# Mutating a nanobody against a HIT domain-containing protein

Our target was a HIT domain-containing protein from Gammaproteobacteria.

Target sequence: MENEPFILAPELQQDCFFIADLALSQLLLYNNVDFPWLILVPRVNHVTEIFELTDELQDQLIEETSQVSRLLKQLYACDKINVAAIGNQVPQLHVHIIARFKTDSAWPSPVWGLPSRAYNNKAACEIIQKINAELSHYLPAIN

Starting nanobody, numbered sequentially along the chain: DVQLVESGGGLVQPGGSLRLSCAASESISSIFFLAWYRQGPGEQRELVAVISLGGRTKYADSVKGRFTISRDNAKNMVYLLMSNLRPEDTAVYYCNRFPPGPWGQGTQVTVSS

Backbone model:
């Protein structure tokens, strides 16, 4: 097992807001005001692919993915959830969980490659607060 | 649940204008889509205009170029500016999130010569 502190990739630090630490993953809000877009980053160093996690950690990642998807569906009543792990530019393993609407700016296409439009700080803060208020219903916090 | 209260309806002549307002009971800064709907006599409720958190808008074809949706997140308000009104715009107008939550009472708009 790695005994190093977990280090979030600089690109994810720059492009996201921190929401919470879950049992395995760090939960982030991707800074694009056009979509409710969360990212799970398993806190395991030197992992770029899901299959590099132990079986137990893969199970935990899918559980967190499923429960964060339910949270987004409840909060936003979206038409679909999109789930993806890409990593072509940022290789650190991270899972995108995105609420999609038939009215959103990319429907029916995936959101990849679109320019980002930043949140203002008040909007981001309120979104993070709403997500944190609901997390205990879906995933208990660490400790 | 957020409560949304519509106002600003009334009787107007064809070609006239009205501005509808929608006051929210709590912050709308985390609501990704807000919308105006309408229901004419004997008709089903229809989506009229949608505005995203970032300000992107979409309109029903029947109102494009005549109606403008806006939101003021700081004041917790949503607006519908209606111009060049026609008799077929006669309806009860509702604001809600998209997809919709519970409906308010709406505000009646009547366009009559």
């Amino acid at each position: 097992m790695e005994n190093e502190p977990f280090i979030l990739a600089p690109e994810l630090q720059q492009d996201c807001f921190f929401i919470a630490d879950l049992a395995l993953s760090q939960l982030l809000l991707y800074n694009n005001v056009d979509f409710p877009w969360l990212i799970l980053v398993p806190r395991v160093n030197h992992v770029t692919e899901i299959f590099e996690l132990t079986d137990e950690l893969q199970d935990q990642l899918i559980e967190e993915t499923s429960q964060v998807s339910r949270l987004l569906k409840q909060l936003y009543a979206c038409d679909k959830i999109n789930v993806a792990a890409i990593g072509n530019q940022v290789p650190q393993l991270h899972v995108h969980i995105i609420a999609r609407f038939k009215t959103d700016s990319a429907w029916p296409s995936p959101v990849w490659g679109l320019p980002s439009r930043a949140y203002n700080n008040k909007a981001a803060c309120e979104i993070i607060q709403k997500i944190n208020a609901e997390l205990s219903h879906y995933l208990p916090a660490i400790n | 649940d957020v409560q949304l209260v519509e106002s600003g309806g009334g009787l107007v002549q064809p070609g006239g204008s009205l501005r509808l307002s929608c006051a929210a009971s709590e912050s709308i800064s985390s609501i990704f889509f807000l919308a105006w709907y309408r229901q004419g006599p004997g008709e089903q409720r229809e989506l009229v205009a949608v505005i995203s958190l970032g300000g992107r808008t979409k309109y029903a074809d029947s109102v494009k170029g005549r109606f403008t949706i806006s939101r003021d997140n700081a004041k917790n308000m949503v607006y519908l500016l209606m111009s060049n009104l026609r008799p077929e715009d006669t309806a009860v107008y509702y604001c809600n999130r998209f997809p919709p939550g519970p409906w308010g009472q709406g505000t009646q708009v009547t366009v009559s010569s």

All structures and binding changes came from a computer model's assessment of each interface, not from measurement.

## 1. L53P

We began in the nanobody's CDR2 with L53P, which was predicted to diminish binding. The leucine had rested against the target's V33 and Y119, and with proline the nanobody could not be placed reliably. Proline shortens the side chain and constrains the backbone, and either could have hurt. The starting design remained the parent.

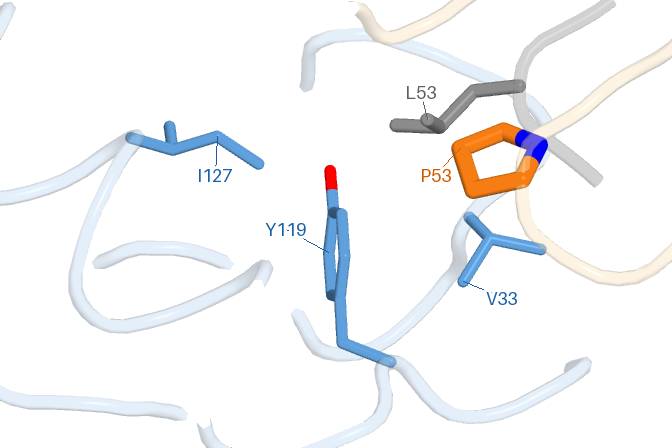
L53P beside target V33, Y119 and I127, with the old side chain in gray, the new one in orange and target residues in blue. Throughout, dashed lines are the polar contacts of just the one model drawn; the text goes by what most predictions agree on, which may be fewer bonds.

## 2. F32Y and F33K

In CDR1, F32Y and F33K together diminished predicted binding. F32 had nestled among target D34, F35, P36, Y76, Y119 and I127, while F33 lay against target F101, T103 and D104. No convincing pose remained. With two neighbours changed at once, this variant could not tell us which was responsible.

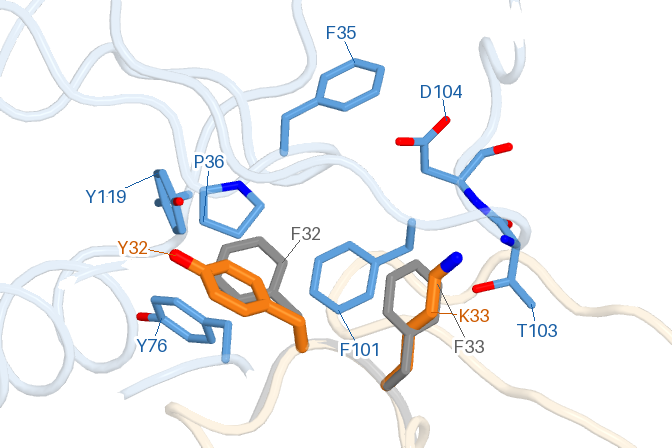
F32Y and F33K laid onto the parent's pose, near target F35, Y76, F101, T103 and Y119.

## 3. K58T

Predicted binding also diminished with K58T in CDR2. The lysine had lain along target T103 and hydrogen-bonded to its backbone, whereas the threonine variant had no dependable placement. A short, branched side chain probably could not span that distance.

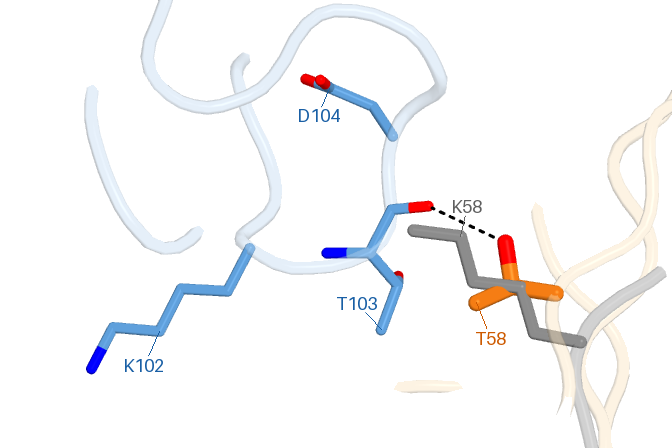
K58T with target K102, T103 and D104.

## 4. G54R

G54R, in the same loop, was predicted to diminish binding. The glycine's backbone had formed a hydrogen bond with target R117, and the mutation left the pose uncertain. Think about what arginine brings: bulk where there was no side chain, and a positive charge near another. Either may have been unwelcome.

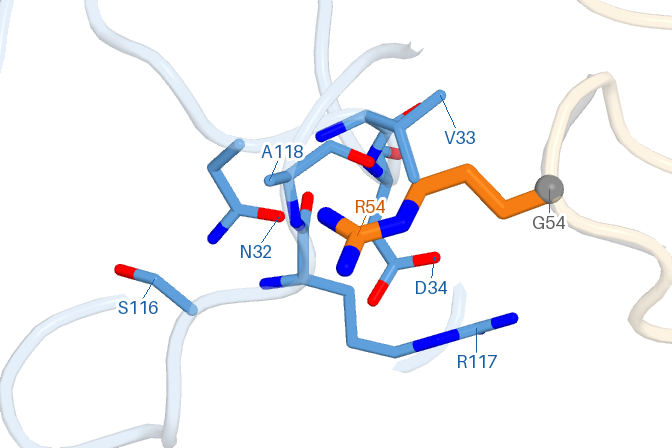
G54R laid onto the parent's pose, near target V33, D34 and R117.

## 5. S30N and F32V

Back in CDR1, combining S30N with F32V diminished computed binding. S30 had only grazed target Y76, E126, I127 and K130, while F32 sat in a largely hydrophobic patch. The model found no settled arrangement. Losing the ring seemed the likelier cause, although the pair did not isolate it.

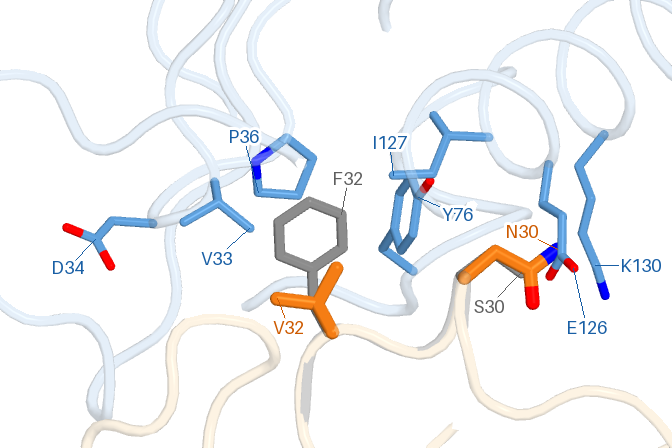
S30N and F32V laid onto the parent's pose, near target P36, Y76, E126, I127 and K130.

## 6. S30K and R56H

Next came S30K in CDR1 with R56H in CDR2, and predicted binding diminished. R56 had touched target D34, S105 and R117, forming a salt bridge with D34. The variant gave no trustworthy pose. Histidine may have given up that bridge, or the new lysine may have been repelled by target K130.

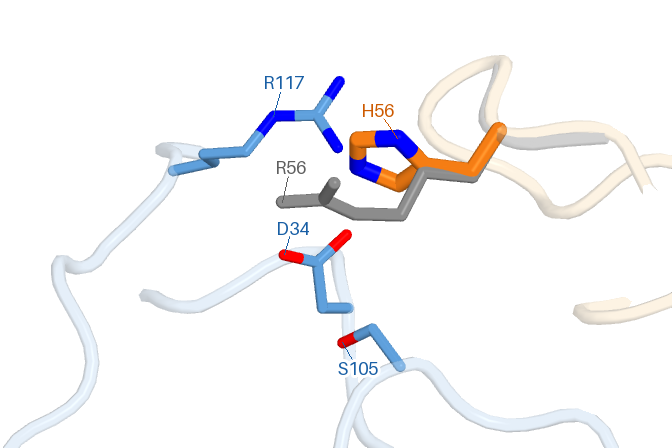
R56H laid onto the parent's pose, with target D34, S105 and R117.

## 7. S29T and F32Y

The CDR1 pair S29T and F32Y was predicted to diminish binding. Unlike the well-surrounded F32, S29 had merely brushed the target, at helix residues K122, A123 and E126. Both mutations were chemically modest, and the contacts did not explain why the pose became unreliable. Our parent was still the starting design.

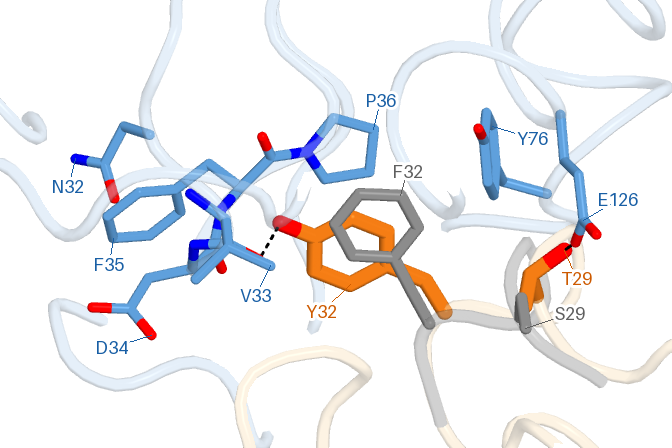
S29T and F32Y with target F35, P36, Y76 and E126.

## 8. F32Y

F32Y alone was predicted to boost binding, and this variant became the parent. Tyrosine kept the ring's contacts with target F35, P36, Y76, Y119 and I127, gave up the one with D34, and gained a hydrogen bond to Y119. The patch apparently suited an aromatic ring with a polar tip.

Now recall variants 2 and 7. Both contained this mutation, which pointed to F33K and S29T as the liabilities, at least alongside Y32.

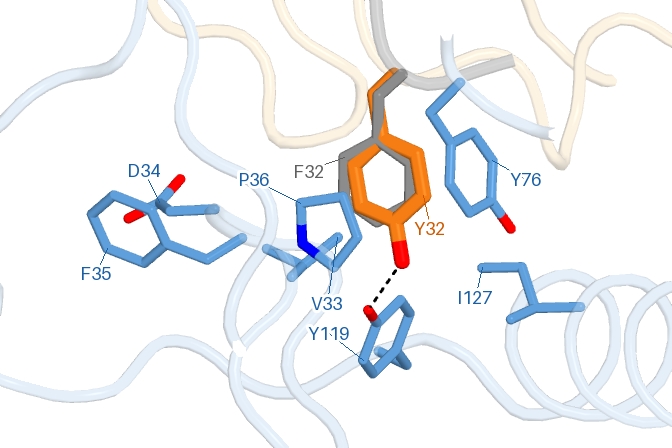
F32Y among target F35, P36, Y76, Y119 and I127.

## 9. Y32F and F98R

Pairing the reversion Y32F with F98R in CDR3 sharply diminished predicted binding. The reversion removed the hydroxyl that could bond to target Y119, while F98R replaced a ring lying against target T103 with a flexible, charged chain. No credible pose emerged, and both changes may have contributed.

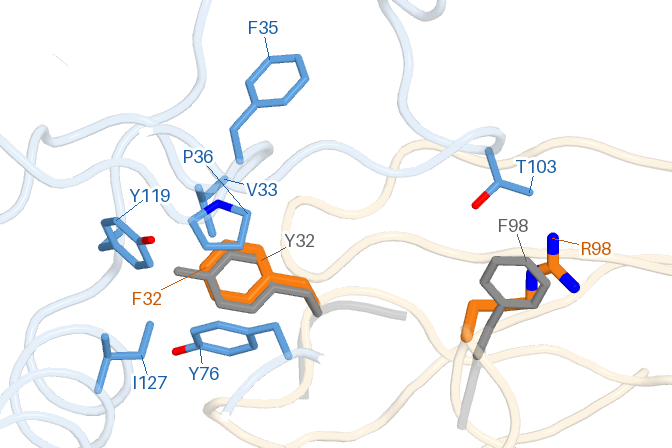
Y32F and F98R with target F35, Y76, T103 and Y119.

## 10. R56I and F98Y

R56I in CDR2 with F98Y in CDR3 was predicted to boost binding greatly, and both were carried forward. Isoleucine lost the contacts with target D34 and S105, salt bridge included, but leaned on target R117 without bringing two positive charges together. Y98 kept the contact with target T103, reached F101 and hydrogen-bonded to D79.

The gain could have come from less repulsion, better packing or the new bond, so neither mutation could claim it alone. Notice, though, that the salt bridge was dispensable in this combination.

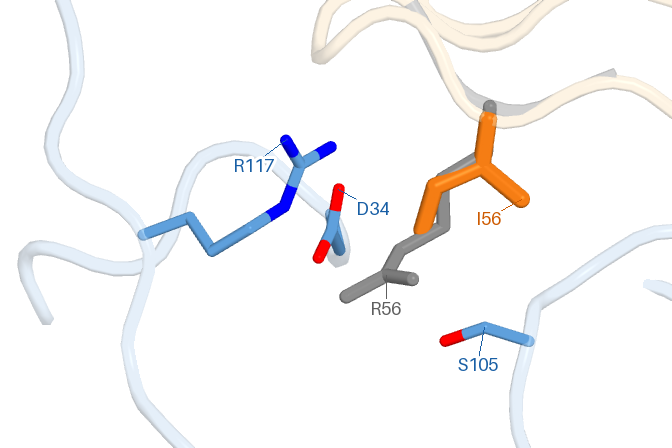
R56I with target D34, S105 and R117.

## 11. Y32V

With Y32V in CDR1, predicted binding diminished steeply. Tyrosine had spanned target loop residues F35, P36 and Y119 and helix residues Y76 and I127, and without it the placement was doubtful. Valine is hydrophobic, but it was probably too small for that space, and its side chain cannot form a hydrogen bond.

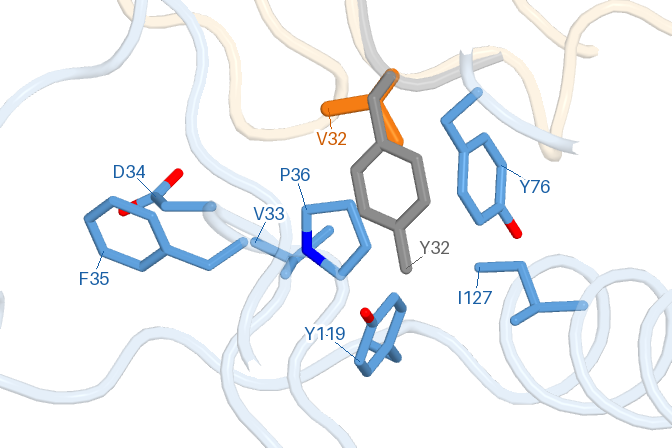
Y32V laid onto the parent's pose, among target F35, P36, Y76, Y119 and I127.

## 12. S52H

The CDR2 mutation S52H diminished modelled binding. Serine had scarcely reached target D34 and R117, whereas histidine pressed against D34 and hydrogen-bonded to its backbone. Next door, however, the nanobody's L53 lost its contact with target Y119. The larger residue may have gained its contacts at a neighbour's expense, and the parent kept serine.

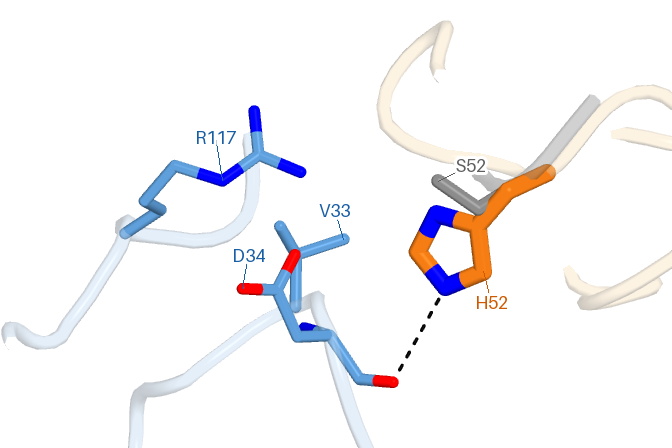
S52H with target V33, D34 and R117.

## 13. F33Q

F33Q in CDR1 was predicted to diminish binding severely. The ring had covered target F101, T103 and D104, and glutamine left no well-defined pose. Together with the earlier lysine, this suggested that the target loop preferred a flat, nonpolar face to a flexible, polar chain.

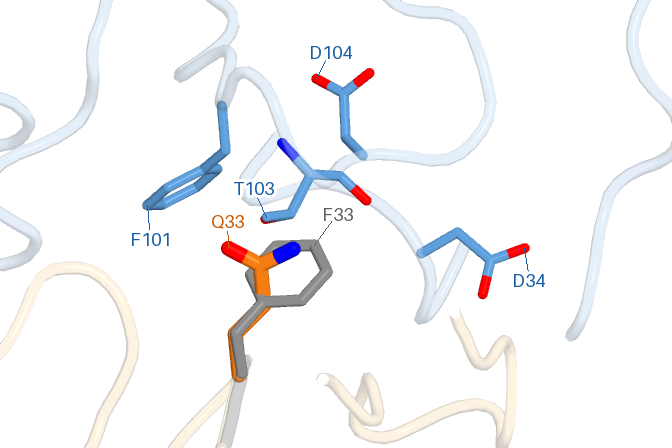
F33Q laid onto the parent's pose, with target D34, F101, T103 and D104.

## 14. Y32T

Y32T greatly diminished computed binding. The tyrosine that had filled the hydrophobic patch and bonded to target Y119 was gone, and the model could not position the nanobody with confidence. Threonine also carries a hydroxyl, but presumably too close to the backbone to replace one at the end of a ring.

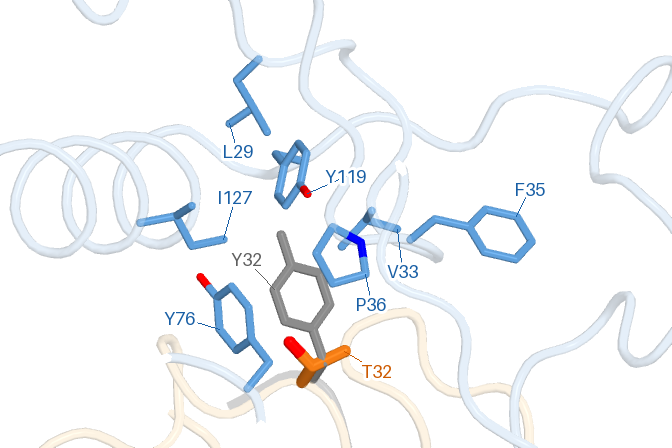
Y32T laid onto the parent's pose, among target F35, P36, Y76, Y119 and I127.

## 15. P99F

In CDR3, P99F was predicted to diminish binding by a wide margin. Proline had sat against target A77 and F101. Phenylalanine instead met target A23, L24, E56, L57 and Q60, because the nanobody adopted a different pose. The original site may have needed proline's compactness or its hold on the loop's shape.

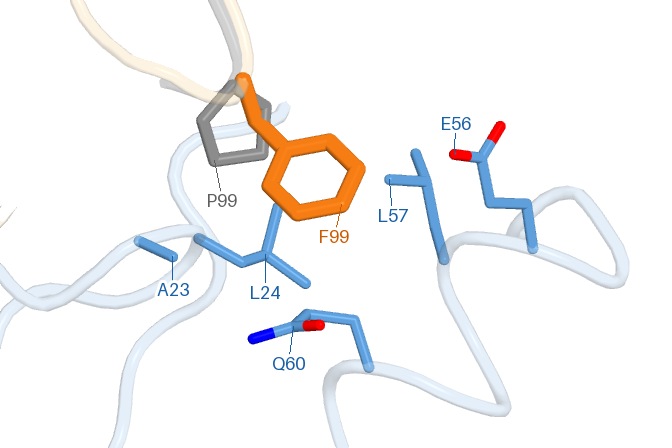
P99F with the parent laid onto the new pose, beside target A23, L24, E56, L57 and Q60.

## 16. S30A

S30A in CDR1 boosted predicted binding and gave us a new parent. By this stage, serine had been touching target E126 and hydrogen-bonding to K130. Alanine gave up that bond and fitted against target E126, I127 and K130. Remember that charged side chains have nonpolar stems, which, together with I127, plausibly made this helix surface a good seat for a methyl group.

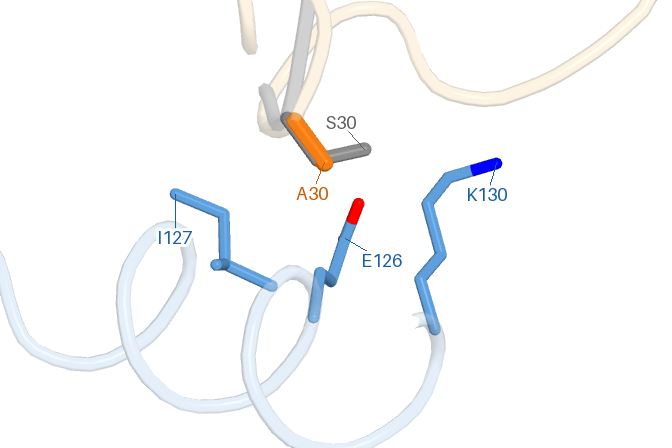
S30A with target E126, I127 and K130.

## 17. G54A

Predicted binding diminished with G54A in CDR2. The backbone hydrogen bond to target R117 disappeared, and alanine only skimmed target V33, D34 and R117. The nanobody's L53 also came away from target Y119, and its I56 from target R117. Since both alanine and arginine fared poorly here, the loop probably relied on glycine's small size or backbone freedom.

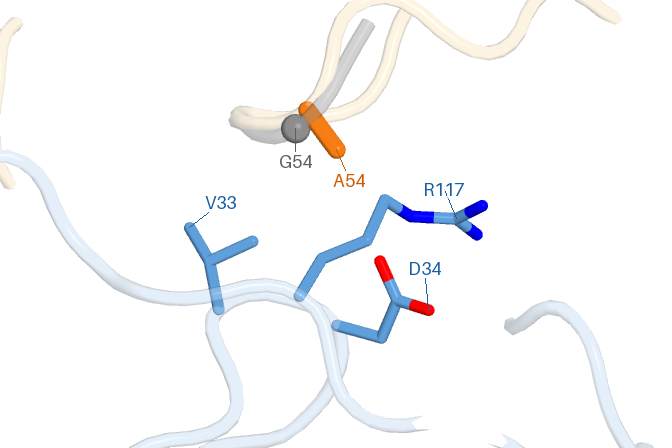
G54A with target V33, D34 and R117.

## 18. Y32T and P99A

Y32T in CDR1 with P99A in CDR3 was predicted to diminish binding markedly. The pair removed both the ring beside target Y119 and the proline against target A77 and F101, leaving no reliable pose. Y32T had already been very costly alone, so we learned little about P99A.

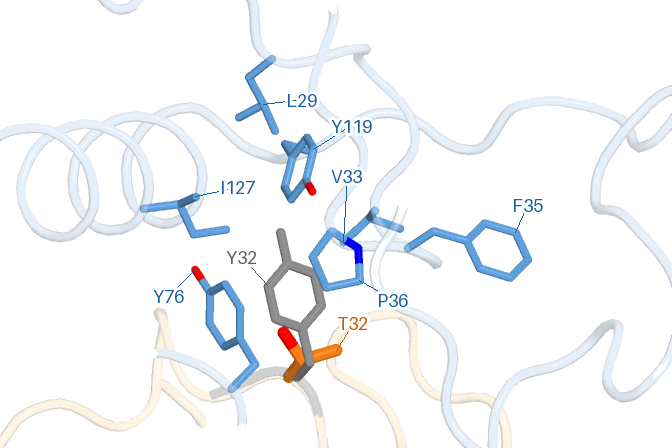
Y32T laid onto the parent's pose, near target F35, P36, Y76, Y119 and I127.

## The resulting design

The best design was variant 16, carrying S30A, F32Y, R56I and F98Y. Its predicted binding was far better than that of the starting nanobody, although the interface was modelled with only moderate confidence.

Final sequence: DVQLVESGGGLVQPGGSLRLSCAASESISAIYFLAWYRQGPGEQRELVAVISLGGITKYADSVKGRFTISRDNAKNMVYLLMSNLRPEDTAVYYCNRYPPGPWGQGTQVTVSS

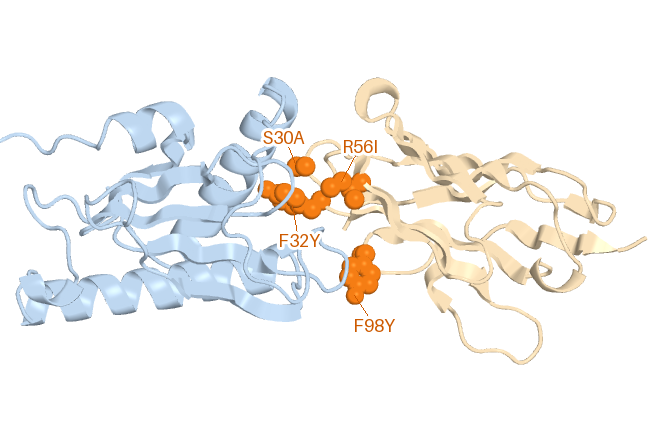
The whole final complex, with the target in pale blue, the nanobody in pale orange and the side chains changed by S30A, F32Y, R56I and F98Y as orange spheres.

So what did this target want? The predictions favored aromatic residues on two patches. In one, the nanobody's Y32 lay among target F35, P36, Y76 and I127 and hydrogen-bonded to Y119. In the other, its F33 and Y98 covered target F101 and T103, supported by V50, a compact P99 and a K58 long enough to reach the target's backbone. The bond from Y98 to target D79 did not appear in the final model, so it was a less secure feature.

Around those patches, the predictions favored a small, nonpolar A30 against the target helix, where the nanobody's S27 also bonded to target E126. In CDR2 they favored leucine at 53, glycine at 54 and an uncharged I56 beside target R117, though I56 was only ever tested with Y98.

They disfavored small residues at nanobody position 32, polar or charged replacements at 33, extra bulk at 52 or 99, and either side chain tried at 54. Above all, they favored new contacts that left the aromatic core and the fit of CDR2 intact.